# Heavy and Light Chains Against an Acylphosphatase: Which Changes Help?

The target is an acylphosphatase from Pteriomorphia, a group of bivalve molluscs. Acylphosphatases are small enzymes that hydrolyse acyl phosphates.

Target sequence: MAYQRFISVDFELCGNVQGVAMKPYTYVEANKIGVVGKMMNTEKGTIRGTIQGNKSQIENMKNYLVTRGSPYSSVSKATFYNEHEVVHREFSKFTIDPTDW

The binder is an antibody Fv, a heavy-chain and a light-chain variable domain, numbered sequentially along each chain.

Starting design, the first template: VH: EVKLQESGGGLVQPGGSLKLSCATSGFTFGRKSMYWVRQTPEKRLEWVAYILPGVGYTYYPDTVKGRFTISRDNAKNTLYLQMSRLKSEDTAMYYCARRGSGGEIAYWGQGTTVTVSS VL: DIVLTQSPSSLSASLGDTITITCHASQNIDGYFSWYQQKPGNIPKLLIYKASNLGTGVPSRFSGSGSGTGFTLTISSLQPEDIATYYCQQADVFSATFGGGTKLEIK

Predicted complex (target, then binder):
């Protein structure tokens, strides 16, 4: 059957990623690509989140997180885990908290 | 001490253009999100433009989208608002404002008045 | 966008009173919610951020509360210097939506 499959992926970003506007720049890029999900700062100085979308959207988003980020960010390590198919996307949009940019 | 000082306001006819400036000091300007917020004669507060840190993406409410352009010169610590095709309802005090990490605005400039009148 | 409905639009109270001002949001919000005081002839001043945190130098007789769709500013022990217009504000990622304001007068 020809129907769109969605992929869910969790991620964690290490490096100089907090206080450098990483979250709002990622929010803009996520909306351009069309992924849904969330991201947040952790107490360890990393960023964690979840992205969901079709295969192409997920590949584009992973590439953004690894290679671009914000003008001030430096991602030293990007970990993607818990990758699986979902029948429905579990978020209506990509969200960030408006804190600690 | 954080300082924000707007300039460039004045009287303009409908359909006209005006460019506002906001000189900033006392913080790392290029790393902060900024707003232009206006206060109408009826005392309503309305955001009219937003810019991300760095070279920054920009955002506008529908009321001014396509007519207003926010920009920044991070080397000069200066925020700008280019206003075009001005309407009488754009008459307001225009504030330069720094967005805080919780979405609050703790720092406001003194404002510059724009009057759009025939 | 979220619509903020602030009430009352004006309020008259006596010195020493405790008053409340409410702000209703058209949909649930995460508590990224602020209150401002604007005295006549002045620029707005931050009172409360993140729904309940006092801004710098704000007296403890000001307090904020609420979650979901309902938010409240409480001013206890009203003082003469509290004559002002009060505004609520919700933050989204880029927008800063304000309520219509509450003009406070003291008898």
């Amino acid at each position: 059957m020809a129907y769109q499959r969605f992929i869910s992926v969790d991620f964690e970003l290490c490096g100089n990623v907090q206080g450098v506007a990483m979250k709002p720049y990622t929010y803009v890029e996520a909306n351009k690509i069309g992924v849904v999900g969330k991201m947040m700062n952790t107490e360890k100085g990393t960023i964690r989140g979840t992205i969901q979308g079709n295969k192409s959207q997920i590949e584009n988003m992973k590439n953004y997180l690894v290679t671009r980020g914000s003008p001030y960010s430096s991602v030293s390590k990007a970990t993607f885990y818990n990758e699986h198919e979902v029948v429905h996307r579990e978020f209506s949009k990509f969200t960030i908290d408006p804190t600690d940019w | 001490e954080v300082k924000l000082q707007e300039s460039g306001g004045g009287l303009v006819q409908p359909g006209g253009s005006l460019k506002l400036s906001c000189a900033t000091s006392g913080f790392t300007f290029g790393r902060k999100s900024m707003y232009w917020v206006r206060q109408t004669p009826e005392k309503r507060l309305e955001w009219v433009a937003y810019i991300l840190p760095g070279v920054g993406y920009t955002y506008y409410p529908d009321t001014v989208k396509g007519r207003f352009t926010i920009s920044r010169d991070n080397a000069k610590n200066t925020l700008y608002l280019q206003m075009s095709r001005l309407k009488s309802e754009d008459t307001a005090m225009y504030y330069c404002a720094r967005r805080g990490s919780g979405g609050e605005i703790a720092y406001w400039g003194q404002g510059t008045t724009v009057t759009v009148s025939s | 966008d979220i619509v903020l409905t602030q009430s009352p639009s004006s309020l008259s109270a006596s010195l020493g009173d405790t008053i409340t001002i409410t702000c209703h949001a058209s949909q649930n919000i995460d508590g990224y919610f602020s209150w401002y005081q604007q005295k006549p002839g002045n620029i707005p001043k931050l009172l409360i951020y993140k729904a309940s945190n006092l801004g710098t130098g704000v007296p403890s007789r000001f307090s904020g509360s609420g979650s979901g769709t309902g938010f409240t500013l409480t001013i206890s022990s009203l003082q003469p210097e509290d004559i002002a217009t009060y505004y609520c504000q919700q933050a989204d990622v880029f927008s800063a939506t304000f309520g219509g304001g509450t003009k406070l007068e003291i008898k």

The site on the target combines a helical patch (Pro24, Tyr25, Tyr27, Val28), loop residues Val20, Ala21 and Tyr72, strand residue Ile96, and the C-terminal stretch Pro98 to Trp101. It is largely greasy and aromatic. Everything here is computed, structures and outcomes alike: each result is a predicted shift in binding, and none was measured.

Each mutant is compared with the template, the best design so far; a mutant predicted to bind better becomes the next template.

## Arginine in place of heavy-chain Pro53

**Problem.** Heavy-chain Pro53, in CDR-H2, packs against target Ala21, and its backbone hydrogen-bonds to target Tyr25. Indicate whether arginine in place of Pro53 raises, lowers or preserves predicted binding.

**Solution.** Lowers it, by a large predicted margin; the template stands. The model cannot place the arginine reliably, so its contacts are unknown. A long, charged side chain probably suits the small, nonpolar surface at Ala21 poorly.

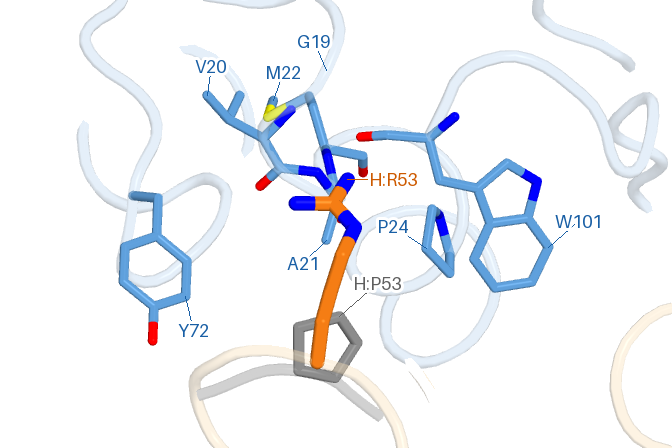
Arginine in place of heavy-chain Pro53, laid onto the earlier design's pose, with the old side chain gray, the new one orange and target residues including Ala21, Pro24 and Tyr72 blue. Throughout, dashed lines are the polar contacts of just the one model drawn; the text goes by what most predictions agree on, which may be fewer bonds.

## Leucine in place of heavy-chain Gly100, with histidine in place of light-chain Tyr32 and aspartate in place of light-chain Phe94

**Problem.** Heavy-chain Gly100, in CDR-H3, makes no lasting contact with the target. Light-chain Tyr32, in CDR-L1, packs on target Pro98 and Thr99, while light-chain Phe94, in CDR-L3, packs on target Tyr27 and Val28. Comment on whether the three changes together favour or disfavour predicted binding.

**Solution.** They strongly disfavour it, and the template is kept. None of the three new side chains settles into a trustworthy position. Trading Phe94 for a charged aspartate beside nonpolar surface is a plausible contributor, but the mutant cannot divide the blame.

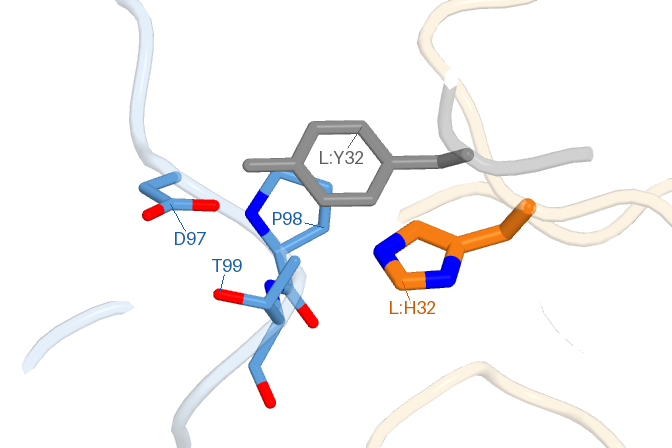
Histidine in place of light-chain Tyr32, with target Asp97, Pro98 and Thr99.

## Isoleucine in place of heavy-chain Gly30, with aspartate in place of heavy-chain Arg99 and isoleucine in place of light-chain Val93

**Problem.** Heavy-chain Gly30, in CDR-H1, offers a backbone hydrogen bond to target Tyr72. Heavy-chain Arg99, in CDR-H3, uses its side chain to hydrogen-bond the backbone of target Pro98 and also packs on target Trp101. Light-chain Val93, in CDR-L3, packs on target Tyr27, Ile96 and Trp101. Relative to the template, would this mutant be expected to raise or lower binding?

**Solution.** Lower it, most likely, so the template does not change. Ile30 packs on Tyr72 without the hydrogen bond, Asp99 hydrogen-bonds to Trp101 instead of Pro98, and Ile93 keeps Tyr27 and Ile96 but loses Trp101. Nearby, heavy-chain Arg31 lets go of Tyr72, while light-chain Phe94 gains Pro24. Replacing a long, positive side chain with a short, negative one may matter, though the changes are not separated.

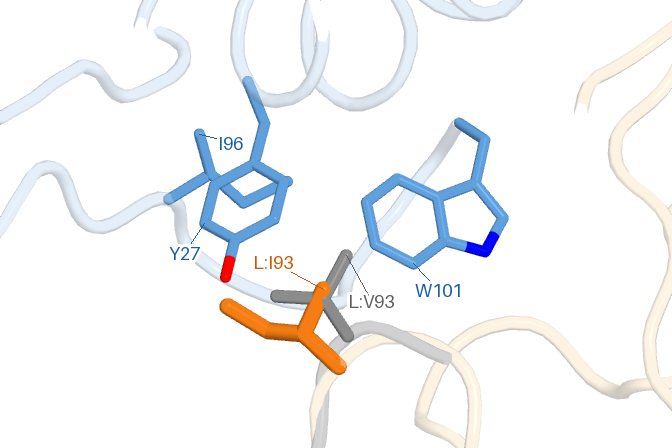
Isoleucine in place of light-chain Val93, with target Tyr27, Ile96 and Trp101.

## Lysine in place of heavy-chain Arg31, with arginine in place of heavy-chain Pro53 and aspartate in place of heavy-chain Gly100

**Problem.** Heavy-chain Arg31, in CDR-H1, packs on target Tyr72. Pro53 again contributes its packing on Ala21 and its backbone hydrogen bond to Tyr25, and Gly100 again has no steady partner. Is this triple mutant predicted to be a worse binder than the template?

**Solution.** Yes, much worse; the template carries on. The model is unsure where any of the new side chains goes. Arginine at position 53 was also predicted to be very damaging alone, so it may account for much of this loss; the other two changes remain unjudged.

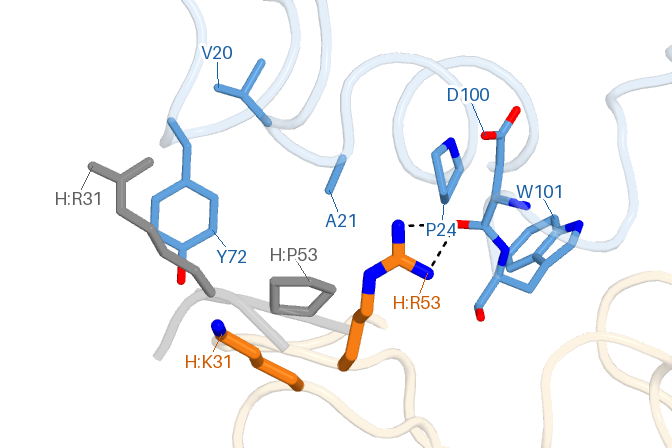
Arginine in place of heavy-chain Pro53 and lysine in place of heavy-chain Arg31, with target residues including Ala21, Tyr72 and Trp101.

## Methionine in place of heavy-chain Leu52, with histidine in place of heavy-chain Tyr57 and alanine in place of heavy-chain Gly103

**Problem.** In CDR-H2, heavy-chain Leu52 packs on target Pro24 and Tyr25, and Tyr57 packs on Tyr25, Val28 and Lys32 while hydrogen-bonding to Lys32. In CDR-H3, Gly103 only grazes Pro98. Suppose a binder at least as good as the template is needed. Is this mutant predicted to clear that bar?

**Solution.** Yes, and it surpasses it by a wide predicted margin, becoming the new template. Met52 reaches Val28 as well as Pro24 and Tyr25, and Ala103 packs on Pro98. His57 keeps only Val28, giving up Lys32. Elsewhere, the backbone of heavy-chain Gly54 gains a hydrogen bond to Tyr72, and light-chain Phe94 gains Trp101. Methionine's flexible, nonpolar chain may suit the helical patch, but credit belongs to the trio.

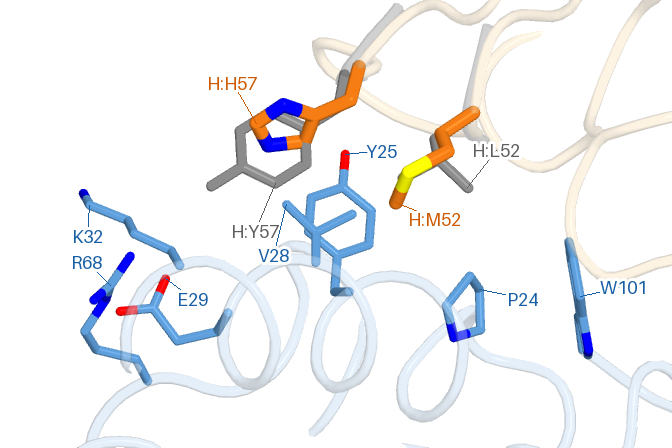
Methionine in place of heavy-chain Leu52 and histidine in place of heavy-chain Tyr57, with target residues including Pro24, Tyr25, Val28 and Lys32.

## Proline in place of heavy-chain Gly54

**Problem.** Heavy-chain Gly54, in CDR-H2, now supplies a backbone hydrogen bond to target Tyr72. Before this proline goes on the order sheet: is it predicted to hurt binding?

**Solution.** Yes, binding is predicted to suffer badly, and the template stays. Pro54 packs on Pro71 and Tyr72, but the hydrogen bond is gone. Around it, Met52 loses Val28, Pro53 loses Ala21, His57 swaps Val28 for Tyr25, and light-chain Phe94 gains Val28. Proline is bulkier and more rigid than glycine, which may disturb this loop.

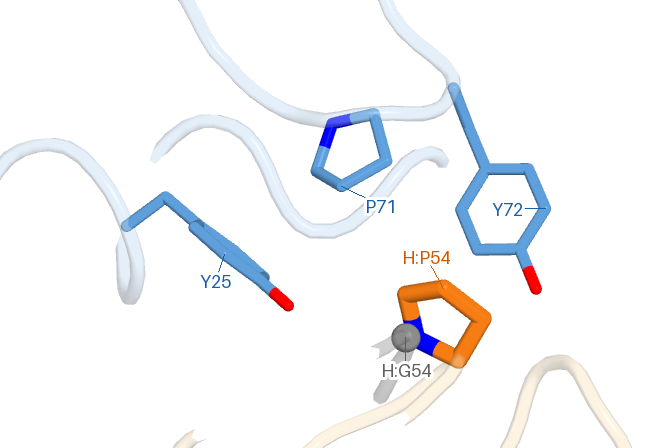
Proline in place of heavy-chain Gly54, with target Tyr25, Pro71 and Tyr72.

## Asparagine in place of heavy-chain Tyr50

**Problem.** Heavy-chain Tyr50, in CDR-H2, has only a light touch on target Trp101 in this template. Indicate whether asparagine in its place raises, lowers or preserves predicted binding.

**Solution.** Lowers it, and heavily; the template remains. The asparagine has no dependable modelled position. The likely cost is the large aromatic ring, which a small polar side chain cannot replace beside a tryptophan.

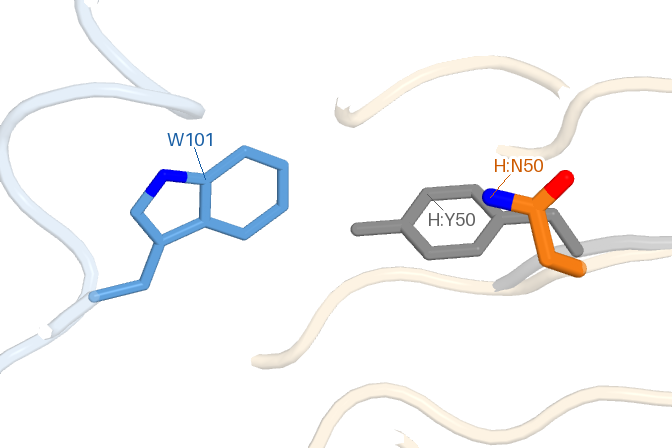
Asparagine in place of heavy-chain Tyr50, laid onto the earlier design's pose, with target Trp101.

## Phenylalanine in place of heavy-chain Met52

**Problem.** Heavy-chain Met52 packs on target Pro24, Tyr25 and Val28. Comment on whether phenylalanine here favours or disfavours predicted binding.

**Solution.** It disfavours binding strongly, so Met52 stays in the template. Phe52 holds Pro24 and Val28 and adds Trp101, but loses Tyr25; light-chain Phe94 loses both Tyr27 and Trp101. A stiff ring probably fits less well here than a flexible chain.

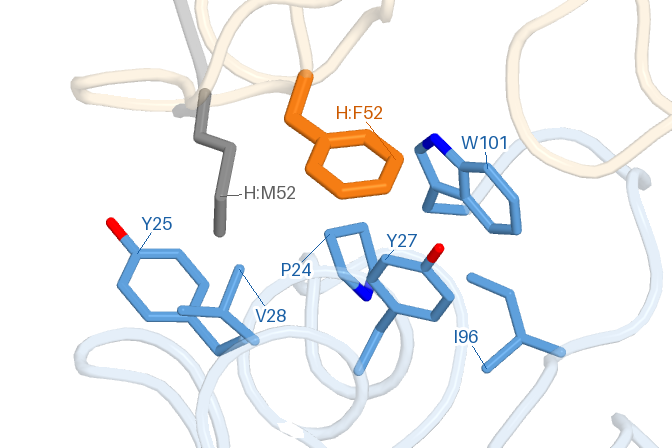
Phenylalanine in place of heavy-chain Met52, with target residues including Pro24, Tyr25, Val28 and Trp101.

## Valine in place of light-chain Ala91

**Problem.** Light-chain Ala91, in CDR-L3, has no steady contact with the target. Relative to the template, would valine be expected to raise or lower binding?

**Solution.** Raise it, most likely, and the mutant becomes the template. Val91 does not touch the target steadily either, and light-chain Val93 even loses its packing on Trp101. The contacts do not explain the gain.

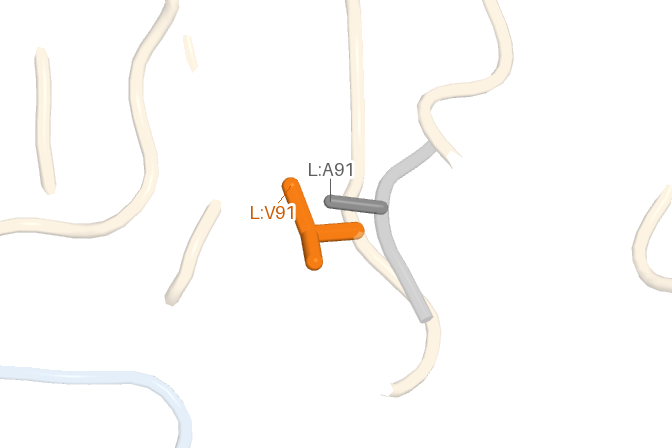
Valine in place of light-chain Ala91, with no target residue close enough to be drawn.

## Proline in place of heavy-chain Gly56

**Problem.** Heavy-chain Gly56, in CDR-H2, makes a backbone hydrogen bond to target Tyr25. Is the proline mutant predicted to be a worse binder than the template?

**Solution.** Yes, it is predicted to bind worse, and the template holds. Pro56 has no lasting contact with the target, so the hydrogen bond disappears. That loss, or proline's rigidity, may be responsible.

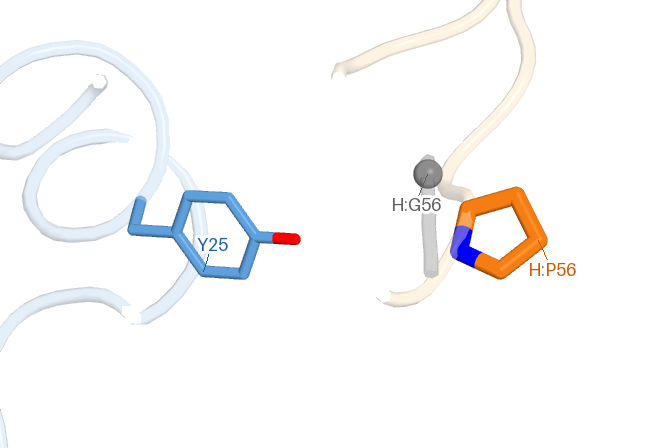
Proline in place of heavy-chain Gly56, with target Tyr25.

## Phenylalanine in place of heavy-chain Tyr50

**Problem.** In the current template, heavy-chain Tyr50 packs firmly on target Trp101. Phenylalanine keeps the ring and drops the hydroxyl. If the bar is to match the template, is this mutant predicted to clear it?

**Solution.** No, it is predicted to fall short, so Tyr50 remains. Phe50 still packs on Trp101, and the listed contacts show no loss. The missing polar hydroxyl is the likeliest cause, though its role is not visible.

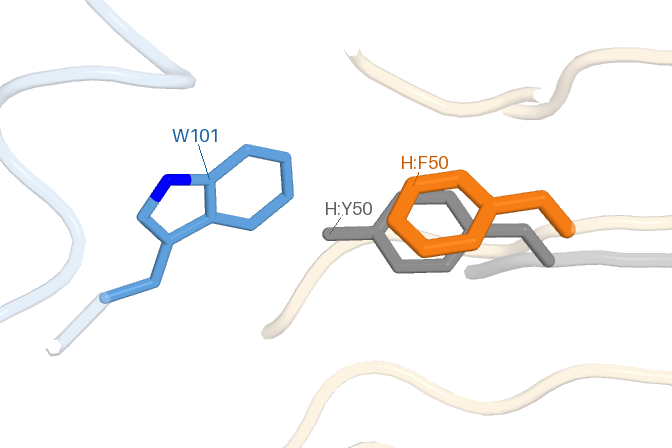
Phenylalanine in place of heavy-chain Tyr50, with target Trp101.

## Isoleucine in place of heavy-chain Arg31

**Problem.** Heavy-chain Arg31 packs on target Tyr72. Before isoleucine is ordered in its place: is it predicted to hurt binding?

**Solution.** Yes, predicted binding suffers, and the template is unchanged. Ile31 also packs on Tyr72, so contact alone does not account for the drop. Losing arginine's positive charge may.

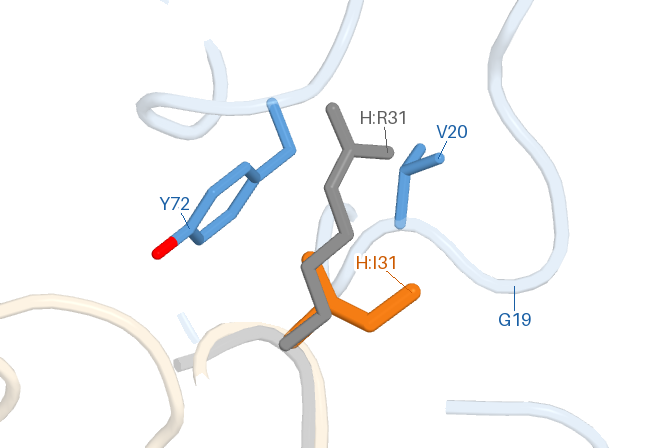
Isoleucine in place of heavy-chain Arg31, with target Gly19, Val20 and Tyr72.

## Alanine in place of heavy-chain Gly30

**Problem.** The backbone of heavy-chain Gly30 hydrogen-bonds to target Tyr72. Indicate whether alanine here raises, lowers or preserves predicted binding.

**Solution.** Preserves it, as far as the prediction can tell; with no gain, the template keeps Gly30. Ala30 makes the same backbone hydrogen bond, and its extra methyl group is apparently small enough to be tolerated.

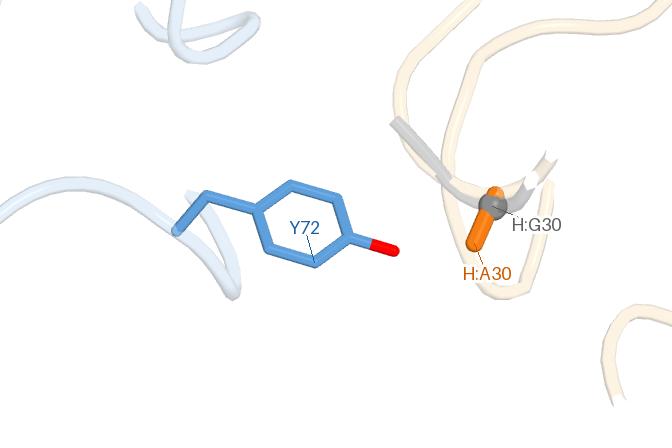
Alanine in place of heavy-chain Gly30, with target Tyr72.

## Asparagine in place of heavy-chain Ser33

**Problem.** Heavy-chain Ser33, in CDR-H1, just brushes target Trp101. Comment on whether asparagine favours or disfavours predicted binding.

**Solution.** It favours binding, and the mutant is the new template. Asn33 packs on Trp101, while Met52 gives up Val28. The larger side chain, still polar, probably covers the tryptophan better than serine does.

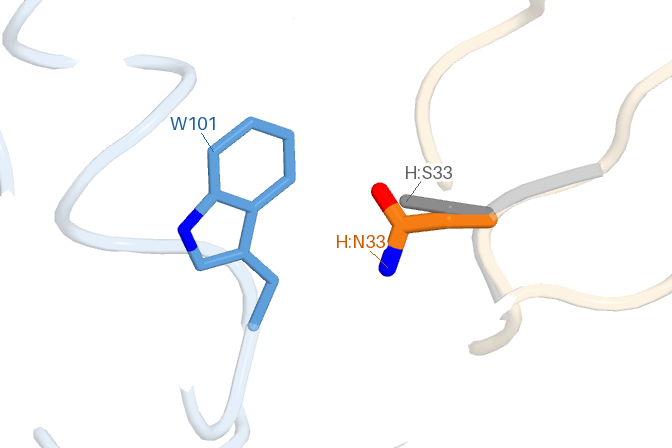
Asparagine in place of heavy-chain Ser33, with target Trp101.

## Valine in place of heavy-chain Gly30, with leucine in place of heavy-chain Val55 and threonine in place of heavy-chain Ser101

**Problem.** Gly30 holds its backbone hydrogen bond to target Tyr72. Heavy-chain Val55, in CDR-H2, lightly touches Tyr25, and heavy-chain Ser101, in CDR-H3, shares a backbone-to-backbone hydrogen bond with target Asp100. Relative to the template, would the triple mutant be expected to raise or lower binding?

**Solution.** Lower it, most likely, and by a lot; the template survives. Val30 merely skims Tyr72 and loses the hydrogen bond, Leu55 touches Tyr25 as lightly as before, and Thr101 keeps its bond to Asp100. Met52 regains Val28 and light-chain Phe94 gains Pro24, without rescuing the mutant. Bulk at position 30 is a suspect, but the changes are not isolated.

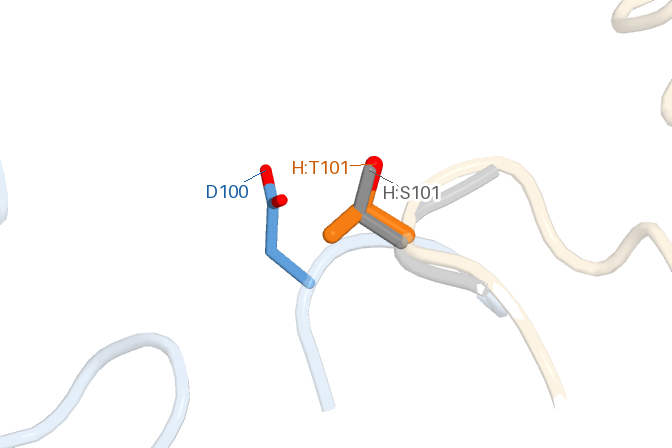
Threonine in place of heavy-chain Ser101, with target Asp100.

## The final template

The best design carries heavy-chain Asn33, Met52, His57 and Ala103 and light-chain Val91, and is predicted to bind far better than the starting design.

Final design: VH: EVKLQESGGGLVQPGGSLKLSCATSGFTFGRKNMYWVRQTPEKRLEWVAYIMPGVGHTYYPDTVKGRFTISRDNAKNTLYLQMSRLKSEDTAMYYCARRGSGAEIAYWGQGTTVTVSS VL: DIVLTQSPSSLSASLGDTITITCHASQNIDGYFSWYQQKPGNIPKLLIYKASNLGTGVPSRFSGSGSGTGFTLTISSLQPEDIATYYCQQVDVFSATFGGGTKLEIK

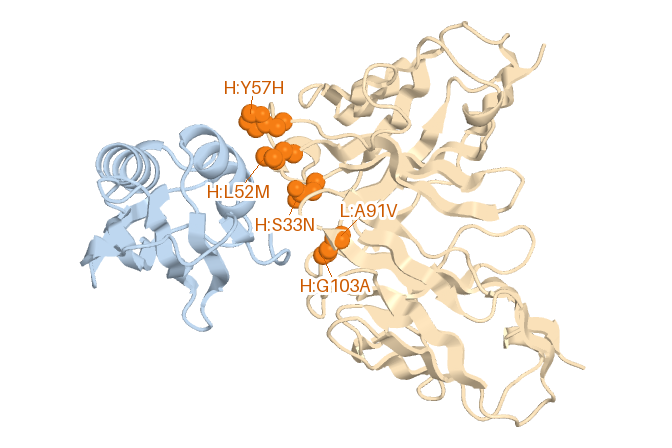
The whole final complex, target pale blue and binder pale orange, with the side chains that differ from the start as orange spheres.

## What does this target want from a binder?

At target Trp101, the predictions favor tyrosine at heavy-chain position 50, with both ring and hydroxyl, and asparagine at 33. Over the helical patch, they favor a flexible, nonpolar methionine at 52 over phenylalanine; its advantage over leucine was seen only alongside His57 and Ala103.

Near Tyr72 and Tyr25, they favor compact CDR loops: glycine at 54 and 56 rather than proline, proline at 53 rather than arginine, and glycine or alanine at 30. Larger residues at 30 appeared only in losing combinations, so that warning is tentative. Arginine at 31 is favored over isoleucine; lysine was never tested alone.

Heavy-chain Arg99 and light-chain Tyr32, Val93 and Phe94 contact the target in the final model, but their replacements came only in groups, so keeping them is the cautious choice. Valine at light-chain 91 is favored for reasons the contacts do not reveal. Above all, the predictions advise against stiffening the glycines of CDR-H2 or pushing charge against the nonpolar surface at Ala21.